The target is an antitoxin SocA-like Panacea domain-containing protein from Gammaproteobacteria.

Target sequence: MKTPALKKLQQIIAHCIAYGAMKDGKITKTKLAKLVYLIDFAKFYKFLVHKTGFEYKKLPYGPVTVEFFSVLEYMVAHGLILEEQKGIARLFSLIEEPEGTLLSTQEIELIREVAQKWCQHNTESIVDFTHEQLPWRISRDNEVIPYELITQEEPEQVY

Starting minibinder sequence: GKATEKEKKEAREIIKVLDPILSSLEDAHERAAAIYVEAKEDGNKKLAKQASDAMDAIRKSFRATSAIKWANLQIVRQ

Predicted structure:
Amino acid sequence: MKTPALKKLQQIIAHCIAYGAMKDGKITKTKLAKLVYLIDFAKFYKFLVHKTGFEYKKLPYGPVTVEFFSVLEYMVAHGLILEEQKGIARLFSLIEEPEGTLLSTQEIELIREVAQKWCQHNTESIVDFTHEQLPWRISRDNEVIPYELITQEEPEQVY
Amino acid sequence: GKATEKEKKEAREIIKVLDPILSSLEDAHERAAAIYVEAKEDGNKKLAKQASDAMDAIRKSFRATSAIKWANLQIVRQ
């Protein structure tokens, strides 16, 4: 059974695939995780809202939240999205238009803006971008990355 | 330079003062946003403007306060 917060994350992930996938409609797990991270931090930057956001840890493969992986696995297992292997990469794509009933118009617009900015960039590029941000740089390994430090970034460095 | 343990302790005390202020600013922003939404639905342009101005002032205060917290966090991490 999914909580309201996890159902909302599911809708965010679906919109990230819709707007952030490459021309073939596919997106890597790592790029998708980074889009979700950037969106949560951009929400805080613009709206000072983190009560519905998730905790992100500084891990070797970038800022991640445990909930992202569990929701992504749930979506694949229940046929909500497709997963395929291409070499060492896991790729994800939508089956149908994403549901947005738990997302405000402002949230959908933010997701679209962030995801579309990165849709034609490779995974390495978005990972590098997240590693150059202040919240990442000041955090220690395995530490929770503080949301409030995103407010110190200039607007063009948020996403 | 590396900060002394005394300097780190002092920086932690400043952070303890700032954290509840930052939390209060988040709450105030949420309340101002609720006023803004209702004012827009009611067509009350004056109140919507006042709420929008309050939200802007709150964000500026948050940014200024968190900058001080960040400076002290850098000391703690030395």

Every structure here is computed, and every statement about binding is a prediction from a modelled interface, not a measurement.

The first design carries F62H, in the binder's second helix, where Phe62 lies against the target's Phe44, Leu48, Glu148 and Thr151. The predicted consequence is roughly preserved binding. Histidine keeps Phe44 and Leu48 but lets go of the others, and binder Ser66 loses its hydrogen bonds to the target. A smaller ring seems enough to cover the hydrophobic part of this patch. The starting sequence remains the running best.

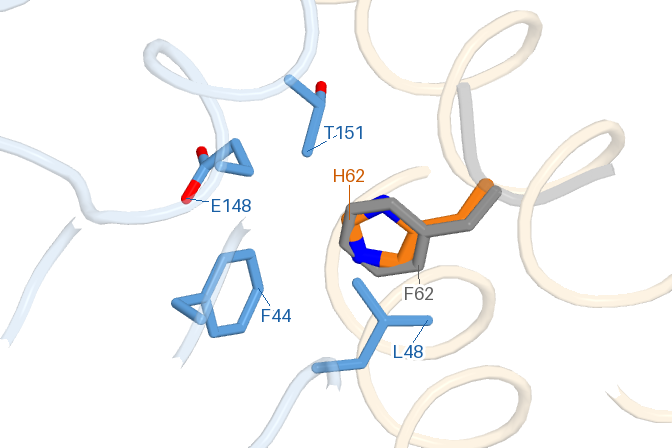
F62H, with the old side chain in gray, the new one in orange, and target Phe44, Leu48, Glu148 and Thr151 in blue. Throughout, dashed lines are the polar contacts of just the one model drawn; a bond that most other predictions lack is treated as absent in the text.

Further along that helix, A67V enlarges an alanine that only grazes target Gln152. Think of it as neutral for predicted binding. Valine now rests on Gln152 and binder Trp70 gains contacts with target Pro146 and Glu148, but binder Arg63 and Ser66 give up some hydrogen bonding. The gains and losses may cancel, and alanine stays.

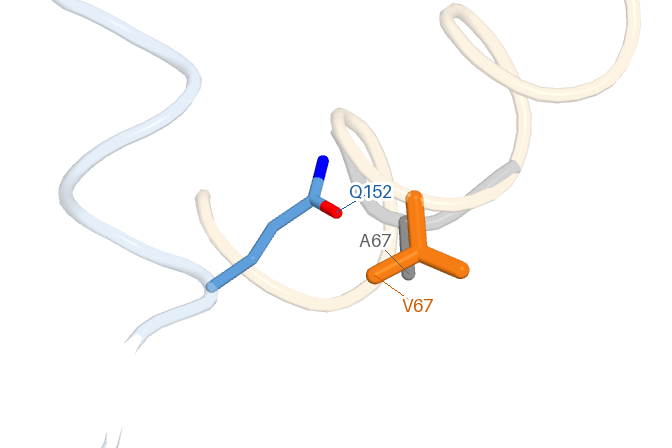
A67V beside target Gln152.

In the first helix, H29I replaces a histidine that sits against target Phe47 and Leu48 and hydrogen-bonds to the Phe47 backbone. With this mutation, the complex is expected to form less readily. No reliable pose emerges, so I cannot describe new contacts. Isoleucine has neither a flat ring nor a side-chain donor, and either loss could matter. His29 is retained.

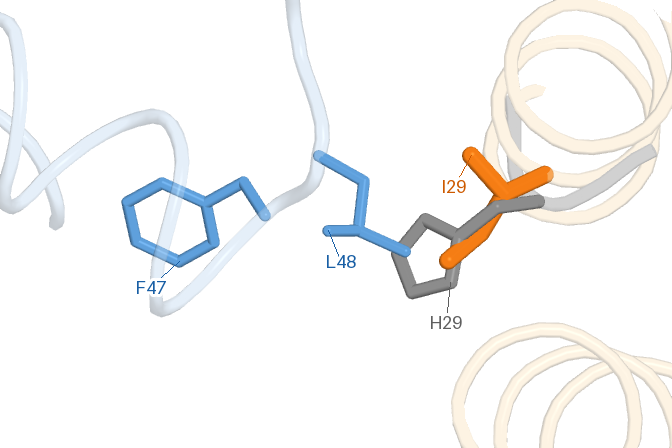
H29I with target Phe47 and Leu48.

F62R puts arginine in place of the ring that touches target Phe44, Leu48, Glu148 and Thr151. The computed consequence is greatly weakened binding, and the mutation is dropped. Again the binder cannot be placed with confidence. A flexible, charged side chain is probably a poor match for a hydrophobic patch that accepts phenylalanine or histidine.

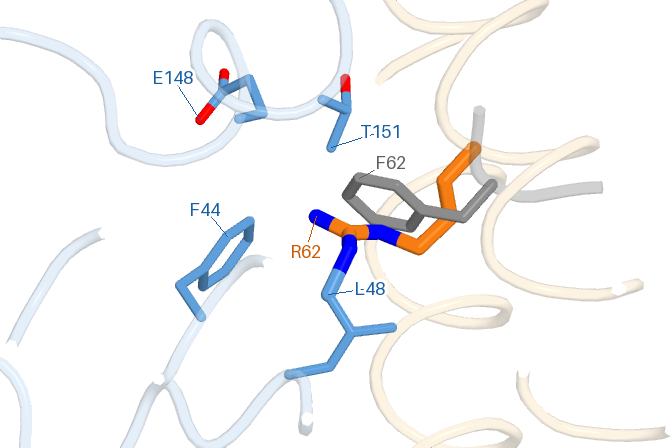
F62R among target Phe44, Leu48, Glu148 and Thr151.

E26Q removes the charge from a first-helix glutamate that contacts target Phe44 and hydrogen-bonds to target His50. Think of this as a predicted upgrade to binding; it becomes the running best. Gln26 lies against target Leu48 and bonds to its backbone, plausibly because an amide can donate a hydrogen bond where a carboxylate cannot. The gain comes even though binder Glu30 loses its salt bridge to target Lys51 and binder Ser66 loses its hydrogen bonds.

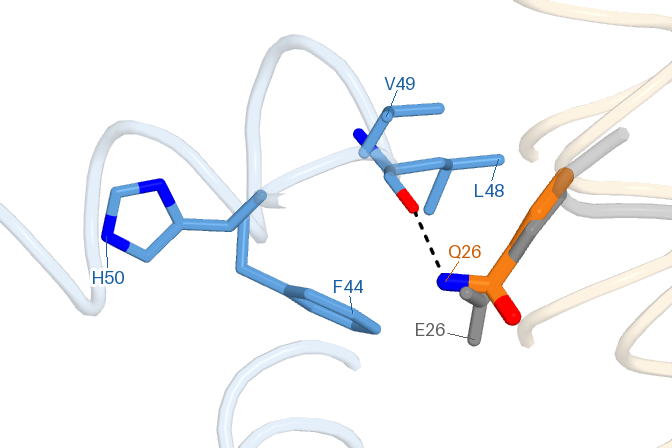
E26Q with target Phe44, Leu48, Val49 and His50.

On that background, K69Y replaces a second-helix lysine that leans on target Glu148 and forms a salt bridge with it. If the binder takes this mutation, the complex is predicted to form far less readily. Tyrosine finds no lasting contact with the target, so the likely cost is an interaction surrendered with nothing in return. Lys69 stays.

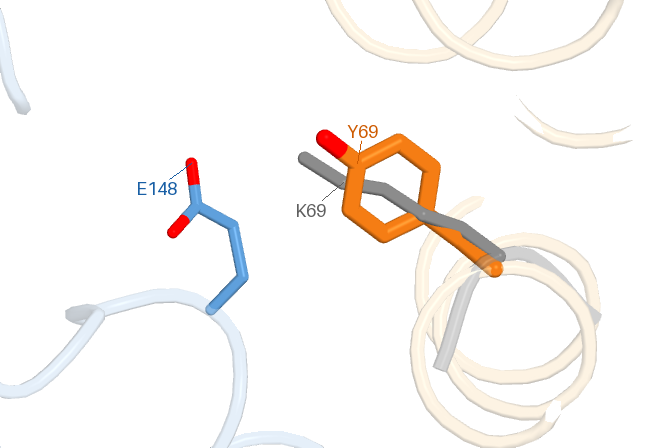
K69Y near target Glu148.

One turn away, S66Y replaces a serine that, in the running best, only brushes target Glu148, Thr151 and Gln152. The predicted consequence is greatly strengthened binding, and Tyr66 joins Gln26 in the running best. The ring settles onto target Glu148 and Leu149, apparently filling space that serine leaves open, while binder Arg63 gains a hydrogen bond to the target's Gln152 backbone and a salt bridge to its Glu154. Binder Lys69 loses its salt bridge, so that pairing seems dispensable when something else covers Glu148.

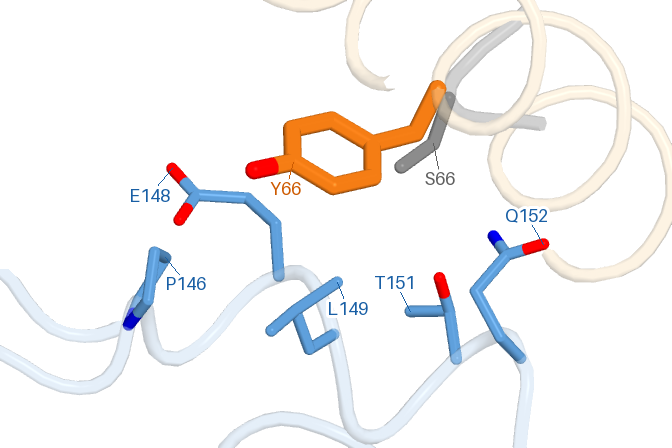
S66Y with target Pro146, Glu148, Leu149, Thr151 and Gln152.

F62Y adds a hydroxyl to the ring seated on target Phe44, Leu48, Glu148 and Thr151. Think of it as a neutral mutation for modelled binding. Tyrosine touches the same residues and its hydroxyl finds no hydrogen-bond partner on the target, which suggests that the ring is what counts here. The running best keeps phenylalanine.

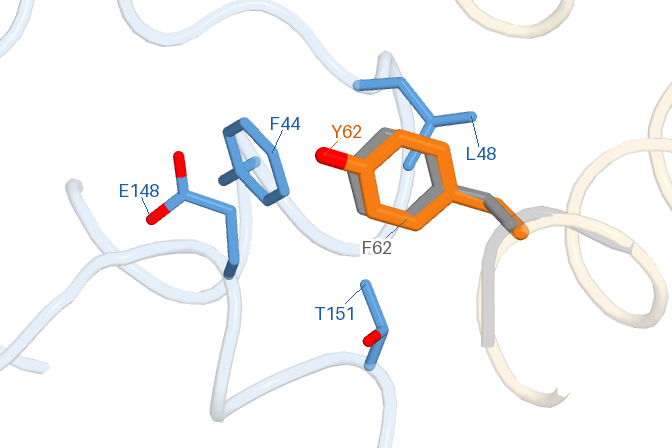
F62Y among target Phe44, Leu48, Glu148 and Thr151.

Next door, R63N shortens an arginine that runs along target Thr151 and Gln152, bonds to the Gln152 backbone and pairs with target Glu154. With asparagine there, the complex is expected to form much less readily. The Thr151 contact and the bond from the binder's own backbone to Gln152 survive, but the side-chain hydrogen bond and the salt bridge go. Asparagine presumably lacks the reach and charge for this site, and Arg63 is kept.

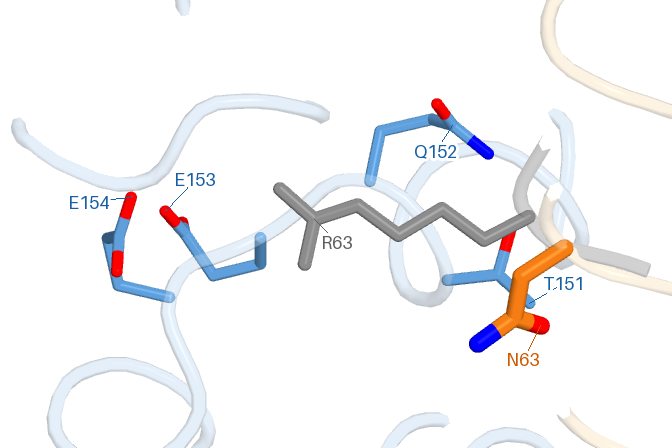
R63N with target Thr151, Gln152, Glu153 and Glu154.

I15V trims a first-helix isoleucine that has no persistent contact with the target. The consequence, as computed, is essentially unchanged binding. Valine is likewise out of contact, as one would expect for a conservative change away from the interface. It is not carried forward.

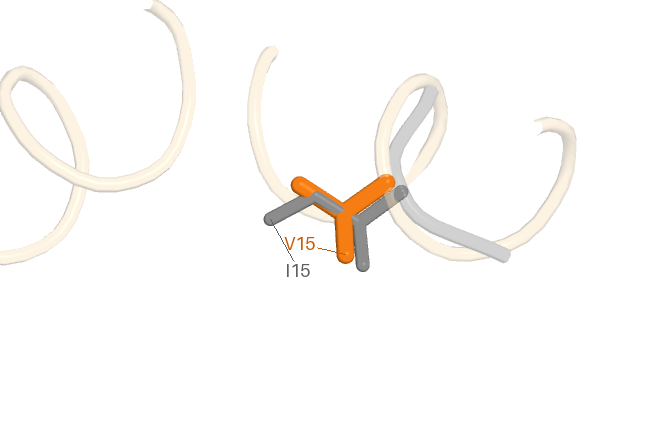
I15V, with no target residue near enough to be drawn.

V37A cuts back another first-helix side chain, this one just skimming target Gln106. Consider it neutral for predicted binding. Alanine makes no stable contact, so the glancing touch probably contributes little. The running best is unchanged.

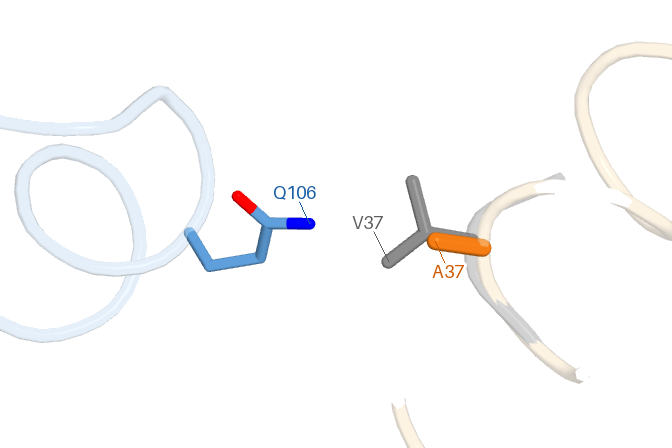
V37A near target Gln106.

At the end of the second helix, R77K alters an arginine that forms a salt bridge with target Glu143 and lies against target Arg140 despite their like charges. If the binder takes lysine, the complex is predicted to form about as readily. Both contacts persist, although the binder backbone's hydrogen bond to Arg140 is lost. Either long, positive side chain seems to serve, and arginine stays.

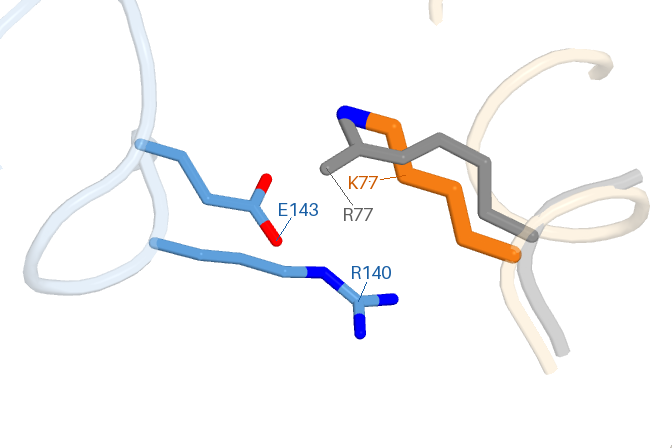
R77K with target Arg140 and Glu143.

R59M removes the charged head of a second-helix arginine that rests on target Tyr45 and bonds to its backbone. The predicted consequence is much weaker binding, so Arg59 is retained. The binder shifts, with methionine now against target Pro146 and Leu149, and binder Gln26 and Arg63 lose their bonds to the target backbone. My reading is that Arg59 helps set the register of the whole interface through hydrogen bonding that methionine cannot supply.

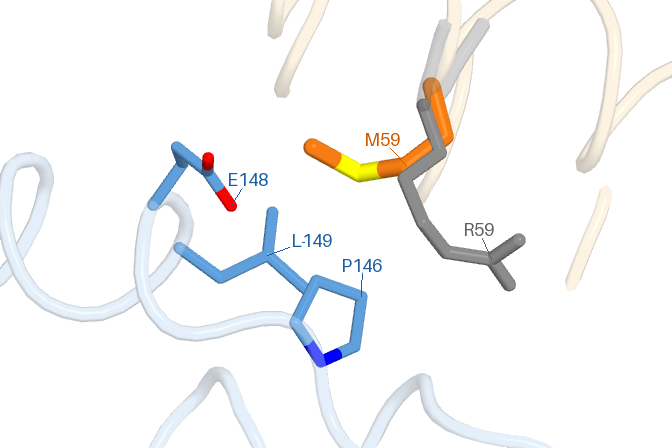
R59M with target Pro146, Glu148 and Leu149, the earlier binder superposed on the mutant's pose.

A67T returns to the alanine at the edge of target Gln152. Think of this one as a downgrade to predicted binding, and it is set aside. Threonine actually gains a hydrogen bond to Gln152, so the contacts do not explain the result. Since the similarly shaped valine was tolerated on the starting sequence, the cost of desolvating a hydroxyl is one possibility.

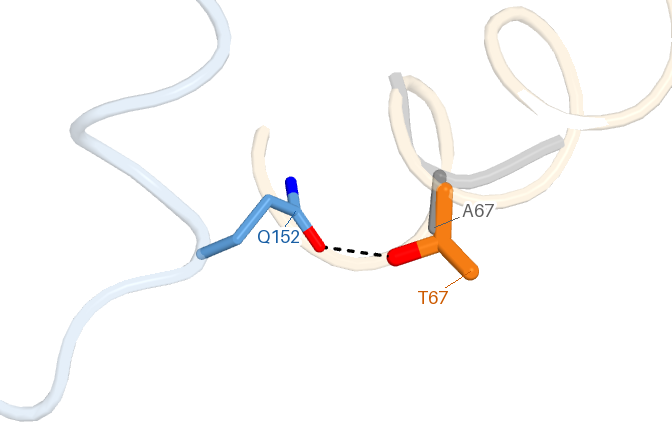
A67T beside target Gln152.

R63Y puts an aromatic ring where arginine engages target Thr151, Gln152 and Glu154. With this mutation, the modelled complex forms less readily, and arginine again stays. Tyrosine keeps Thr151 and reaches target Tyr45, touching it and bonding to its backbone, but the Glu154 salt bridge and the side-chain bond to the Gln152 backbone are gone. The new contacts may partly compensate, which would explain a milder loss than with asparagine.

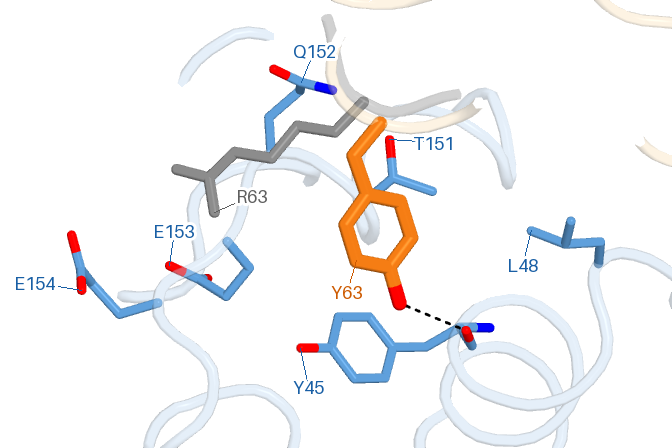
R63Y with target Tyr45, Leu48, Thr151, Gln152, Glu153 and Glu154.

Y66L exchanges the ring lying across target Glu148 and Leu149 for a branched aliphatic side chain. The computed consequence is sharply weakened binding. Leucine touches target Glu148 and Gln152 but misses Leu149, and the return of binder Lys69's salt bridge does not rescue the design. Hydrophobicity alone appears insufficient, and the running best keeps tyrosine.

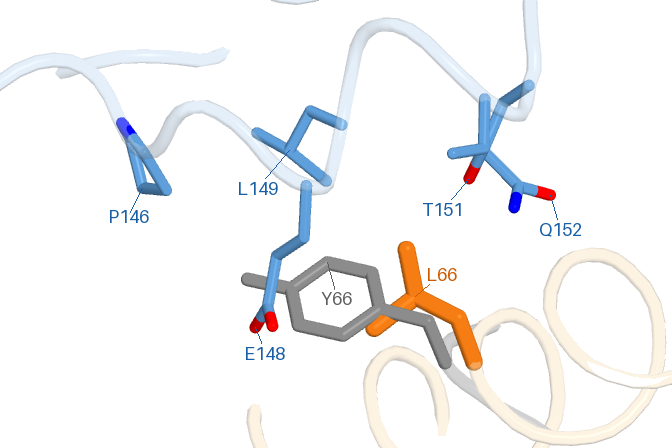
Y66L with target Pro146, Glu148, Leu149, Thr151 and Gln152.

Y66Q places a flexible amide where that same ring covers target Glu148 and Leu149. Think of it as a large downgrade to expected binding, and it too is dropped. Glutamine holds only Glu148. Serine, leucine and glutamine all fail to engage Leu149, which suggests that tyrosine's value lies in spanning both residues with a broad, rigid face.

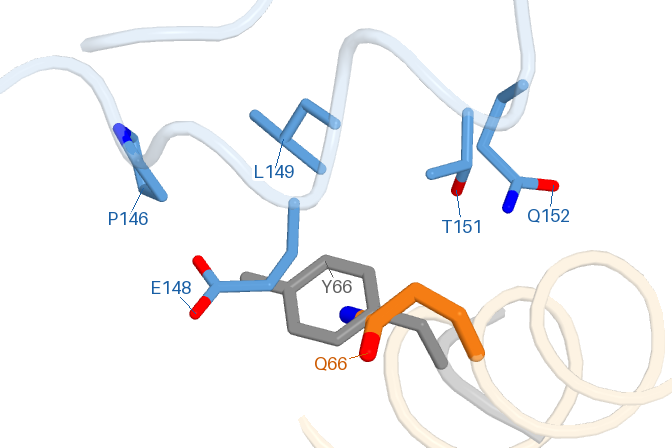
Y66Q with target Pro146, Glu148, Leu149, Thr151 and Gln152.

Back in the first helix, A33N extends an alanine that makes no sustained contact with the target. If the binder takes this mutation, the complex is predicted to form more readily, and the design becomes the running best. Asn33 hydrogen-bonds to target Gln106, while binder Arg77 loses its backbone bond to target Arg140. The longer side chain probably helps by bringing an idle position into the interface.

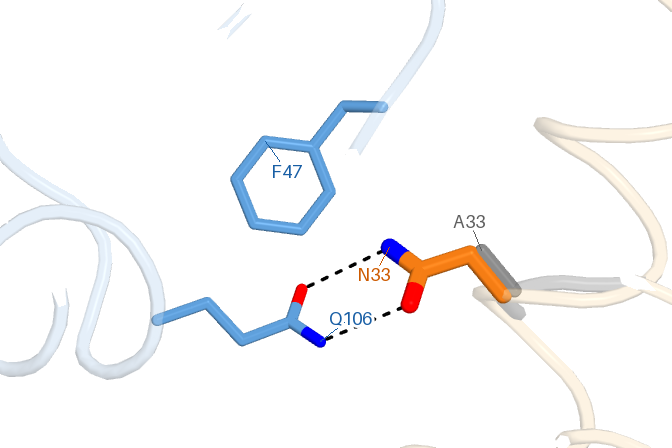
A33N with target Phe47 and Gln106.

N33I swaps that asparagine, bonded to target Gln106, for a hydrophobic residue of similar size. The predicted consequence is preserved binding, so Asn33 stays. Isoleucine leans on target Phe47 instead; binder Gln26 and Asp27 pick up contacts around target Val49 and His50, and binder His29 loses a bond to the target's Lys46 backbone. A polar contact and a nonpolar one seem about equally useful here.

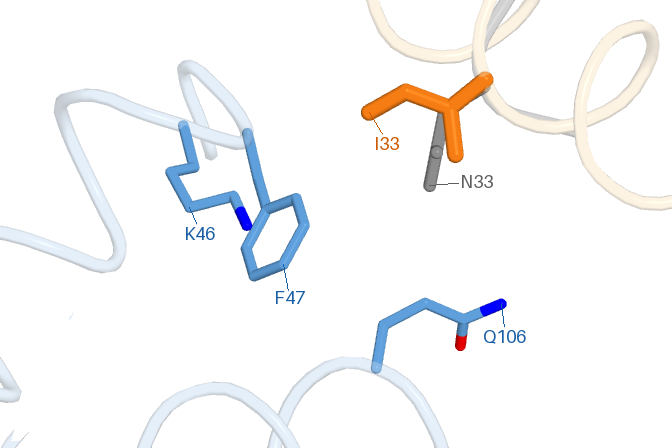
N33I with target Lys46, Phe47 and Gln106.

The best design overall carries E26Q, A33N and S66Y. Its interface is modelled with confidence, and it is predicted to bind far better than the start.

Final sequence: GKATEKEKKEAREIIKVLDPILSSLQDAHERANAIYVEAKEDGNKKLAKQASDAMDAIRKSFRATYAIKWANLQIVRQ

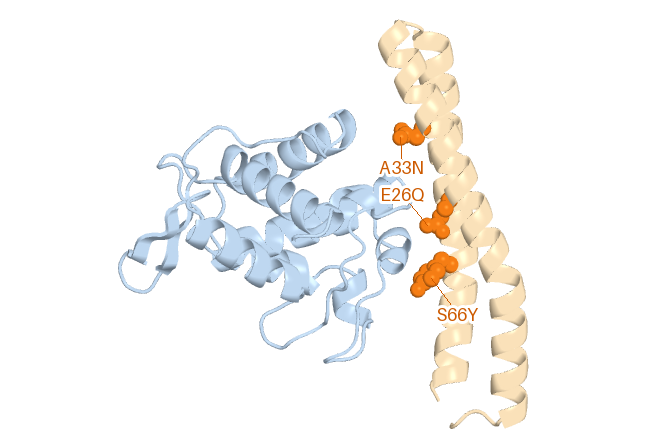
The whole final complex, with the target in pale blue, the binder in pale orange and the side chains that differ from the start as orange spheres.

Against this target, the predictions favor an aromatic centre flanked by side chains that hydrogen-bond to the target's backbone. Binder position 66 does best with tyrosine across target Glu148 and Leu149, and position 62 suits a ring against target Phe44 and Leu48, whether phenylalanine, tyrosine or histidine. Binder Trp70 extends this surface onto target Ile138 and Leu149, although no mutation tests it. Arginine is favored at binder position 59, for the backbone of target Tyr45 and Lys46, and at 63, for the backbone of target Thr151 to Glu153 and the charge of Glu154.

On the binder's first helix, the predictions favor Gln26 and His29 as partners for the target backbone from Lys46 to Leu48, and a residue at 33 large enough to reach target Gln106 or Phe47. Binder positions 15, 37 and 77 tolerate the modest changes tried. What the predictions discourage in the binder is arginine at 62, a smaller, nonaromatic residue at 66, threonine at 67, tyrosine at 69, and trading away the side chains at 29, 59 and 63 that grip the target's backbone.